A binder for this site on a bacterial DUF488 domain-containing protein faced a mixed chemical problem: charged helical side chains lay beside nonpolar ones and a strand with backbone groups available for hydrogen bonding. Burying nonpolar surface is generally favorable, but polar groups that lose their water need new partners.

Target sequence: MAQHVHIKRAYEQADDADGYRVLIDRLWPRGVSKEDLPYDEWSKDLAPSPALRKWFGHKAENWAHFRDSYESELRTPEQKDRMRTLIKAAGGQKITLVYGAKDPDHNHALILAAELNRLY

Starting nanobody: EVQLVESGGGLVQAGGSLRLSCAASGFTVGSYPMYWYRQAPGKEREWVAAIDTDGGTGYADSVKGRFTISRDNSKNTVYLQMNSLKPEDTAVYYCNVIILRSGGIVVEYWGQGTQVTVSS

Structure prediction before any mutation:
Amino acid sequence: MAQHVHIKRAYEQADDADGYRVLIDRLWPRGVSKEDLPYDEWSKDLAPSPALRKWFGHKAENWAHFRDSYESELRTPEQKDRMRTLIKAAGGQKITLVYGAKDPDHNHALILAAELNRLY
Amino acid sequence: EVQLVESGGGLVQAGGSLRLSCAASGFTVGSYPMYWYRQAPGKEREWVAAIDTDGGTGYADSVKGRFTISRDNSKNTVYLQMNSLKPEDTAVYYCNVIILRSGGIVVEYWGQGTQVTVSS
Repeated sequence: MAQHVHIKRAYEQADDADGYRVLIDRLWPRGVSKEDLPYDEWSKDLAPSPALRKWFGHKAENWAHFRDSYESELRTPEQKDRMRTLIKAAGGQKITLVYGAKDPDHNHALILAAELNRLY
Repeated sequence: EVQLVESGGGLVQAGGSLRLSCAASGFTVGSYPMYWYRQAPGKEREWVAAIDTDGGTGYADSVKGRFTISRDNSKNTVYLQMNSLKPEDTAVYYCNVIILRSGGIVVEYWGQGTQVTVSS
């Protein structure tokens, strides 16, 4: 099956093949300049809420719950509208979600990509 | 080819127990977080339990203390031990994994599901 939404770390080099680049961190990634992080859209409101990040960051075992909590945030009508608007803004291009977290297995970009791919 | 195959569902009386199995192929179970979801008639699919790569676990509040997720890497299988079953646990239970492929491609896999029916 074709997957329209991909992920890429903010510290990896941008490529024309990335298509529509969407930064999905609430805060600018540390240590990267604006020149080195091109993006078409900065969707702060699709990032995990500050409360969810605070809750997650204080409990080492919390990754098992994180997906459910973030999916619940994303399934509100407001967040679904934001996701649909993002897909429309991409105009049929591949979407690359750009994120700062270093752990490839424990980052919110995986969850958001899966949610967006379900909307196609 | 990645496949997830659930088994072990059936009809059981309230208070009883079942053990579900999710046999995986095409990837190594311990390399990715693995999830159980369920879907009751007329309801949205909901998270039940997760097991992370380091063995950390998490549970929905409705099943905590009654359900236990585990895995056996030698059999490439994830289990859900369900004790003290209630009629509200009646659902199709699904195994799930999100896999990050090379090139930033995010793919989500679901099994076909196994029916659990709890009679009063």

All structures and outcomes here were computed, not measured. Residues are numbered sequentially along each chain, without an antibody scheme. Each round altered the working design, the best binder so far, and only improvements were carried forward.

## Round 1: G58H/G104Y/E108D

Binder G58 grazed target A64 and H65, G104 paired its backbone with target I7, and E108 formed salt bridges with target R67 and R118. G58H/G104Y/E108D gave a much worse predicted binder, with no reliable placement. Shortening the acid or crowding the backbone pairing could have been responsible.

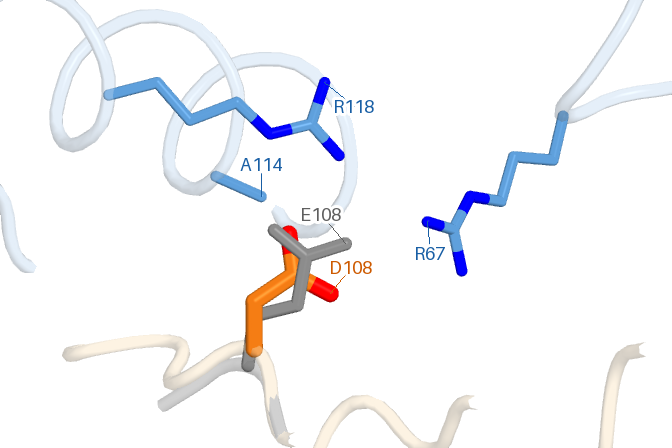
E108D overlaid on the earlier pose, with the old side chain gray, the new one orange, and target R67, A114 and R118 blue. These views use one predicted model apiece and draw its polar contacts as dashes; the description keeps to bonds found in a majority of the models.

## Round 2: L100K/V107L

Binder L100 rested against target I7 and L110, while V107 brushed target Q3. Put simply, L100K/V107L was predicted to make the binder stick far less tightly. No dependable pose emerged, perhaps because lysine brought a charge to a nonpolar patch.

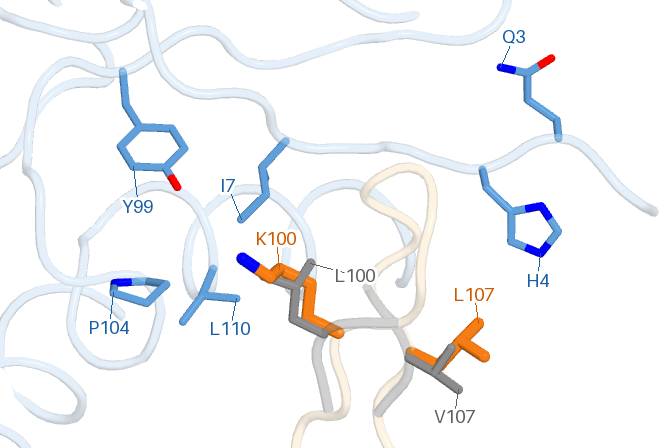
L100K/V107L with target Q3, H4, I7 and L110.

## Round 3: P33I/G104L/E108N

Binder P33 lay against target W63, G104 hydrogen-bonded to target I7, and E108 engaged both target arginines. Following P33I/G104L/E108N, the modelled complex showed severely impaired binding and an uncertain geometry. Losing the charge or glycine's backbone freedom offered plausible explanations.

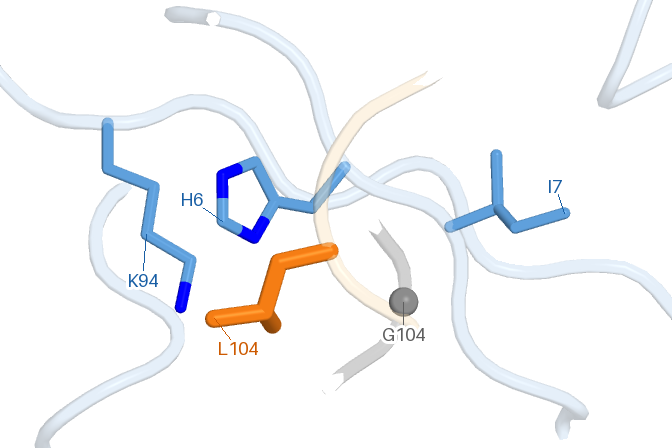
G104L overlaid on the earlier pose, near target H6, I7 and K94.

## Round 4: D52Y/G103S

Binder D52 touched and hydrogen-bonded to target H106, and the G103 backbone bonded to target H6. For D52Y/G103S, the predicted outcome was a large loss of affinity. New contacts could not be assigned, but tyrosine may have been unable to reproduce aspartate's compact polar interaction.

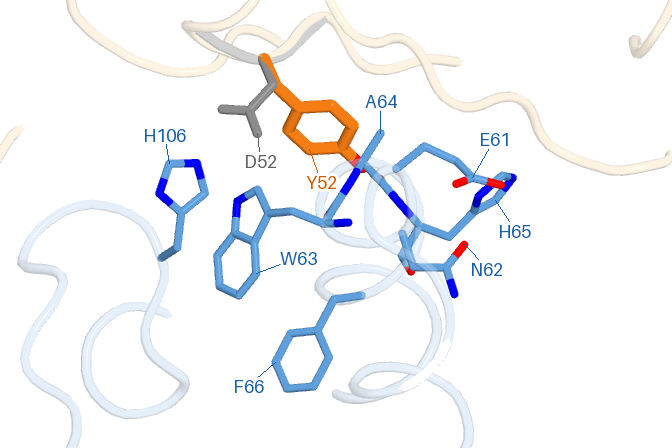
D52Y overlaid on the earlier pose, near target W63, A64 and H106.

## Round 5: G103S/V107L

Binder G103 made its backbone hydrogen bond to target H6, and V107 just reached target Q3. The G103S/V107L variant was expected to bind more tightly than the working design, and replaced it.

S103 only skimmed target H6, but L107 settled against target H4. The binder's V106 gained backbone hydrogen bonds to target V5 and N117, and its W47 gained packing with target A64. Better seating of the CDR3 loop along the target strand probably helped, although neither substitution was tested alone. Their success together cast suspicion on their earlier partners, L100K and D52Y.

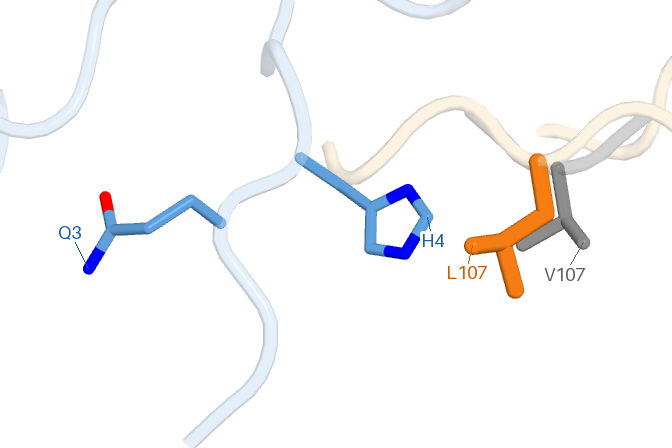
V107L with target Q3 and H4.

## Round 6: G58S/E108A

Binder G58 lightly touched target A64 and H65, while E108 paired with target R67 and R118. G58S/E108A yielded a far worse binder in the prediction, without a trustworthy pose. Alanine cannot form salt bridges, making their removal the likelier cause.

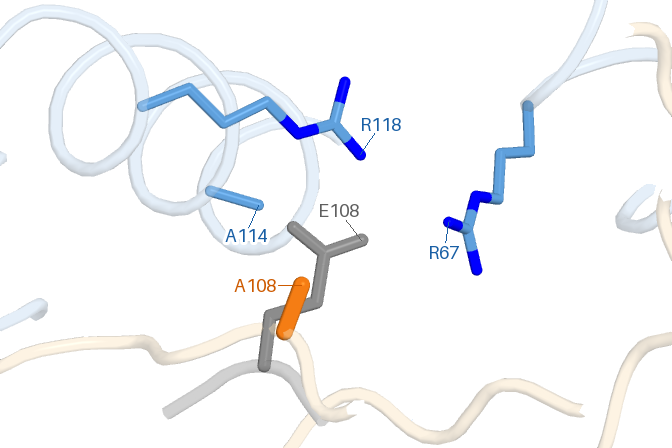
E108A overlaid on the earlier pose, near target R67, A114 and R118.

## Round 7: D52S/G104L

Binder D52 hydrogen-bonded to target H106, and G104 to the backbone of target I7. In short, D52S/G104L made the modelled binder hold on much less tightly, and its position was unresolved. Serine may have fallen short of the histidine, or leucine may have distorted the loop.

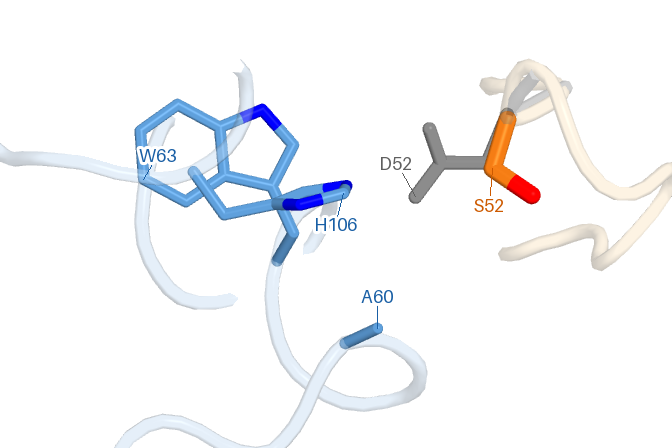
D52S overlaid on the earlier pose, near target A60, W63 and H106.

## Round 8: I105Y/L107T

Binder I105 leaned on target H4 and H6, and L107 shared the H4 contact. After I105Y/L107T, computed binding was greatly impaired, with no clear arrangement of the partners. A bulky ring and a shorter, polar neighbor may have fitted these histidines poorly.

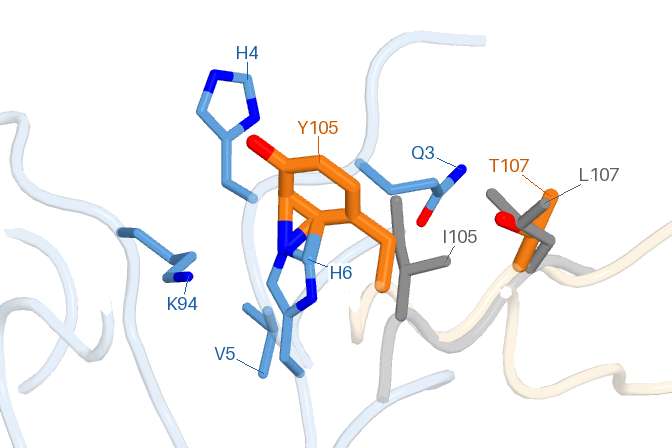
I105Y/L107T with target Q3, H4, V5 and H6.

## Round 9: D52Y/L100K/I105L

Binder D52 met target H106, L100 covered target I7 and L110, and I105 contacted target H4 and H6. The prediction for D52Y/L100K/I105L was a steep loss of affinity, leaving no reliable contacts to inspect. With two already suspect substitutions present, the result said little about I105L.

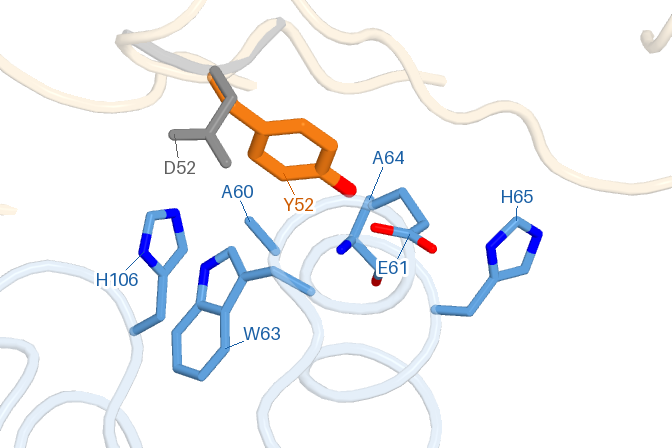
D52Y overlaid on the earlier pose, near target A60, W63 and H106.

## Round 10: D52E/N96K/I98L

Binder D52 bonded to target H106, while N96 hydrogen-bonded to target R67 and I98 lay against that arginine. The D52E/N96K/I98L variant was expected to bind far less tightly than the working design, and could not be placed with confidence. Lysine may have repelled the arginine, though the longer acid or altered branching could also have mattered.

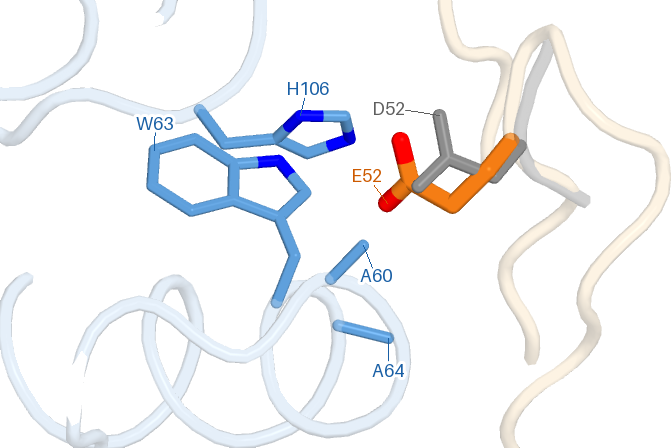
D52E overlaid on the earlier pose, near target W63, A64 and H106.

## Round 11: I105Y/L107D

Binder I105 and L107 both rested on target H4, with I105 also reaching target H6. I105Y/L107D produced a much poorer predicted binder that lacked a settled pose. As in round 8, tyrosine's bulk could not be separated from the loss of nonpolar surface at 107.

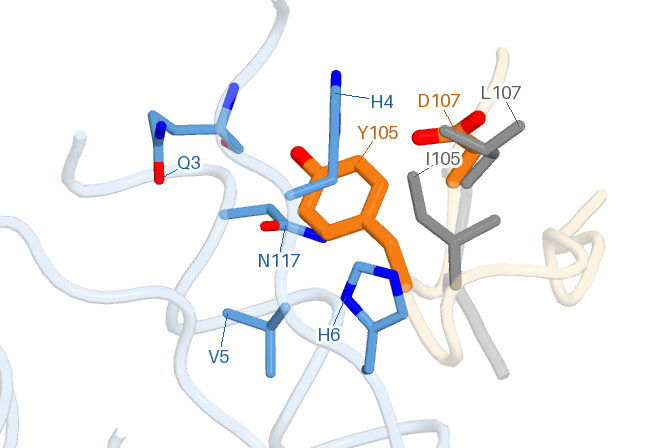
I105Y/L107D overlaid on the earlier pose, near target H4, H6 and N117.

## Round 12: Y35N/L100R

Binder Y35 hydrogen-bonded to target W63 and pressed against target R67, while L100 sat on target I7 and L110. Put simply, Y35N/L100R was predicted to loosen the binder's grip greatly. No convincing complex resulted, possibly because aromatic packing was removed or because a charge again faced the nonpolar patch.

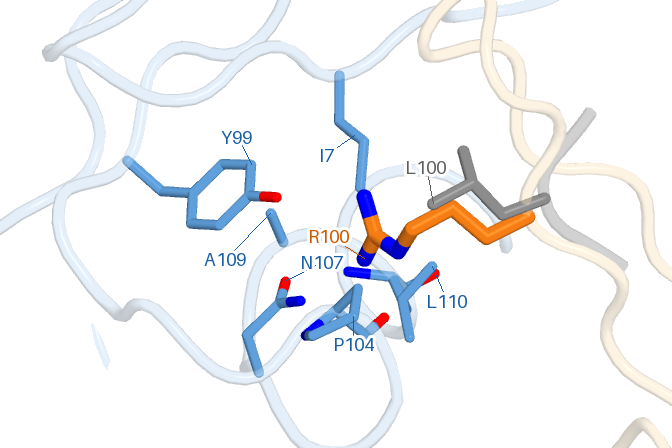
L100R overlaid on the earlier pose, near target I7, P104 and L110.

## Round 13: S103N/L107R

Binder S103 grazed target H6, and L107 lay against target H4. Following S103N/L107R, modelled binding deteriorated sharply, and the interface was undefined. Arginine may have been a poor replacement for leucine's packing, or asparagine may have changed the loop's shape.

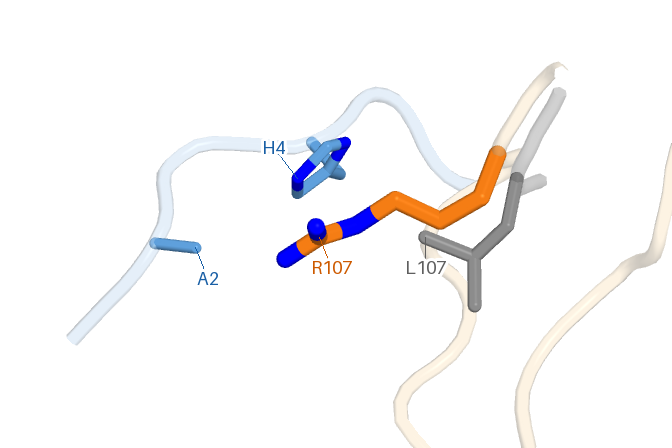
L107R overlaid on the earlier pose, near target A2 and H4.

## Round 14: G56S/G58S/I105L

Binder G56 had no persistent target contact, G58 brushed target A64 and H65, and I105 touched target H4 and H6. For G56S/G58S/I105L, the predicted outcome was a large gain of affinity, and this became the working design.

S56 still lacked a steady partner, S58 added a faint contact with target E61, and L105 retained packing with target H6 alone. Binder E108 now lay against target A114 but also near the like charge of target E71, and binder A50 lost its packing with target A64. These mixed changes did not readily explain so large a gain. Replacing two glycines may have stiffened CDR2, but no substitution could be credited individually.

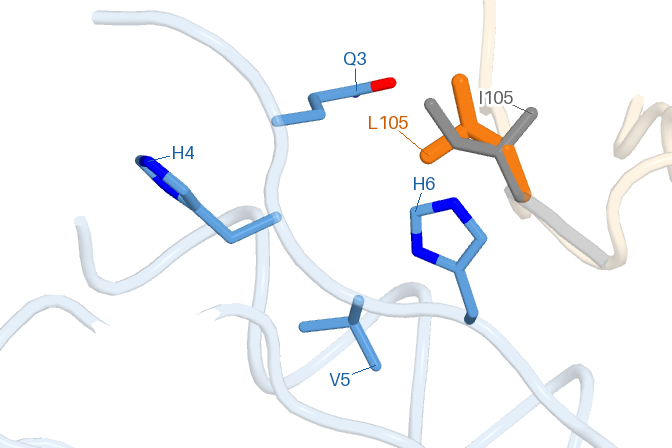
I105L with target Q3, H4, V5 and H6.

## Round 15: G104L/V106T

Binder G104 and V106 paired their backbones with target I7 and V5, respectively. V106 also nestled against target I7 and A113 and made a backbone hydrogen bond to target N117. The G104L/V106T variant was expected to bind much more weakly than the working design. It adopted a different pose in which neither new residue kept steady target contact, suggesting that added bulk or polarity had undone the strand pairing.

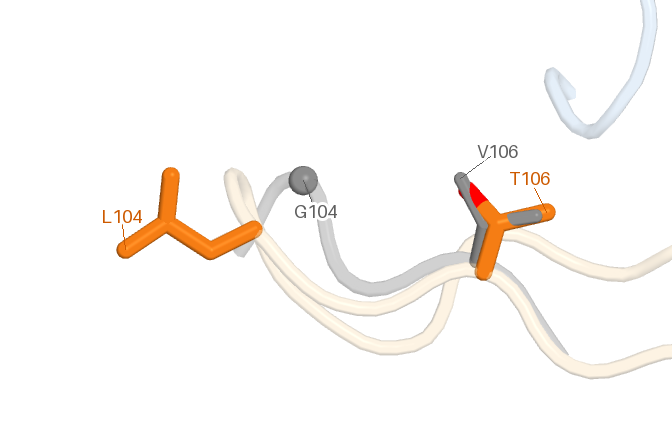
G104L/V106T, with the earlier binder overlaid on the variant's pose.

## Round 16: S58E/L107I

Binder S58 skimmed target E61, A64 and H65, and L107 by now only brushed target Q3. S58E/L107I gave a far worse predicted binder with no dependable placement. Glutamate may have been repelled by target E61, although an effect of isoleucine on the loop remained possible.

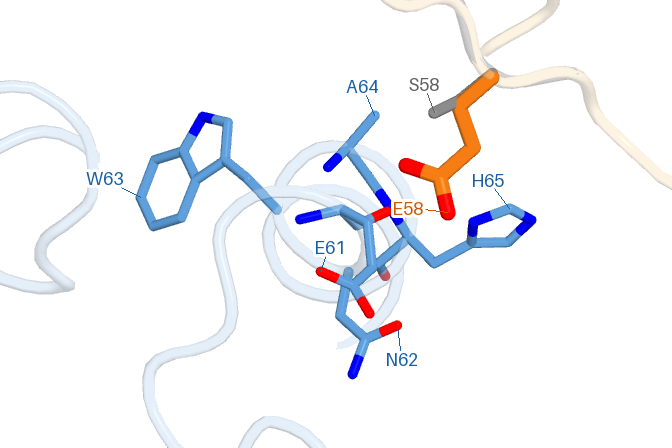
S58E overlaid on the earlier pose, near target E61, A64 and H65.

## What the predictions favored

The best design came from round 14. It carried G56S/G58S/G103S/I105L/V107L, had a confidently modelled interface, and was predicted to bind far better than the start.

Final sequence: EVQLVESGGGLVQAGGSLRLSCAASGFTVGSYPMYWYRQAPGKEREWVAAIDTDGSTSYADSVKGRFTISRDNSKNTVYLQMNSLKPEDTAVYYCNVIILRSSGLVLEYWGQGTQVTVSS

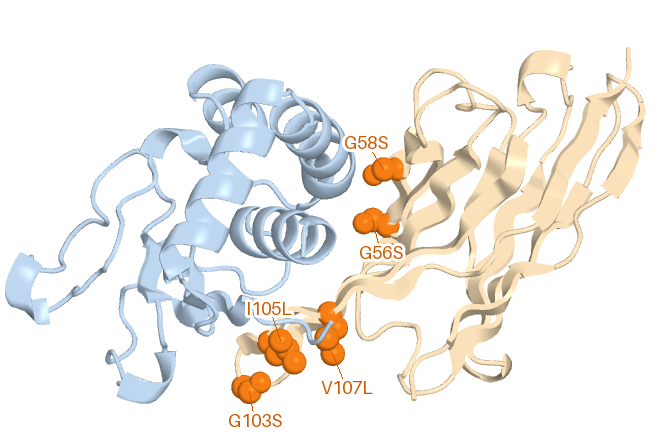
The final complex, with the target pale blue, the binder pale orange, and side chains that differ from the start as orange spheres.

The predictions favored a binder whose CDR3 paired with the target strand, with glycine at 104 and nonpolar valine at 106. Leucine at 100 covered target I7 and L110, and leucine at 105 lay against target H6. On the charged helices, binder E108 bridged target R67 and R118, while aromatic Y35 and Y37, polar N96 and aliphatic I98 surrounded target R67. Binder W47 covered target A64, H65 and D68, and the short acid D52 hydrogen-bonded to target H106.

The favored changes were modest ones around this core: serines at binder positions 56, 58 and 103, and leucines at 105 and 107. The predictions argued against variants with positive charge at 96 or 100, bulk at 58 or 104, tyrosine at 105, polar or charged residues at 107, or replacements for D52 and E108. Because substitutions always came in groups, each of these preferences remained an inference.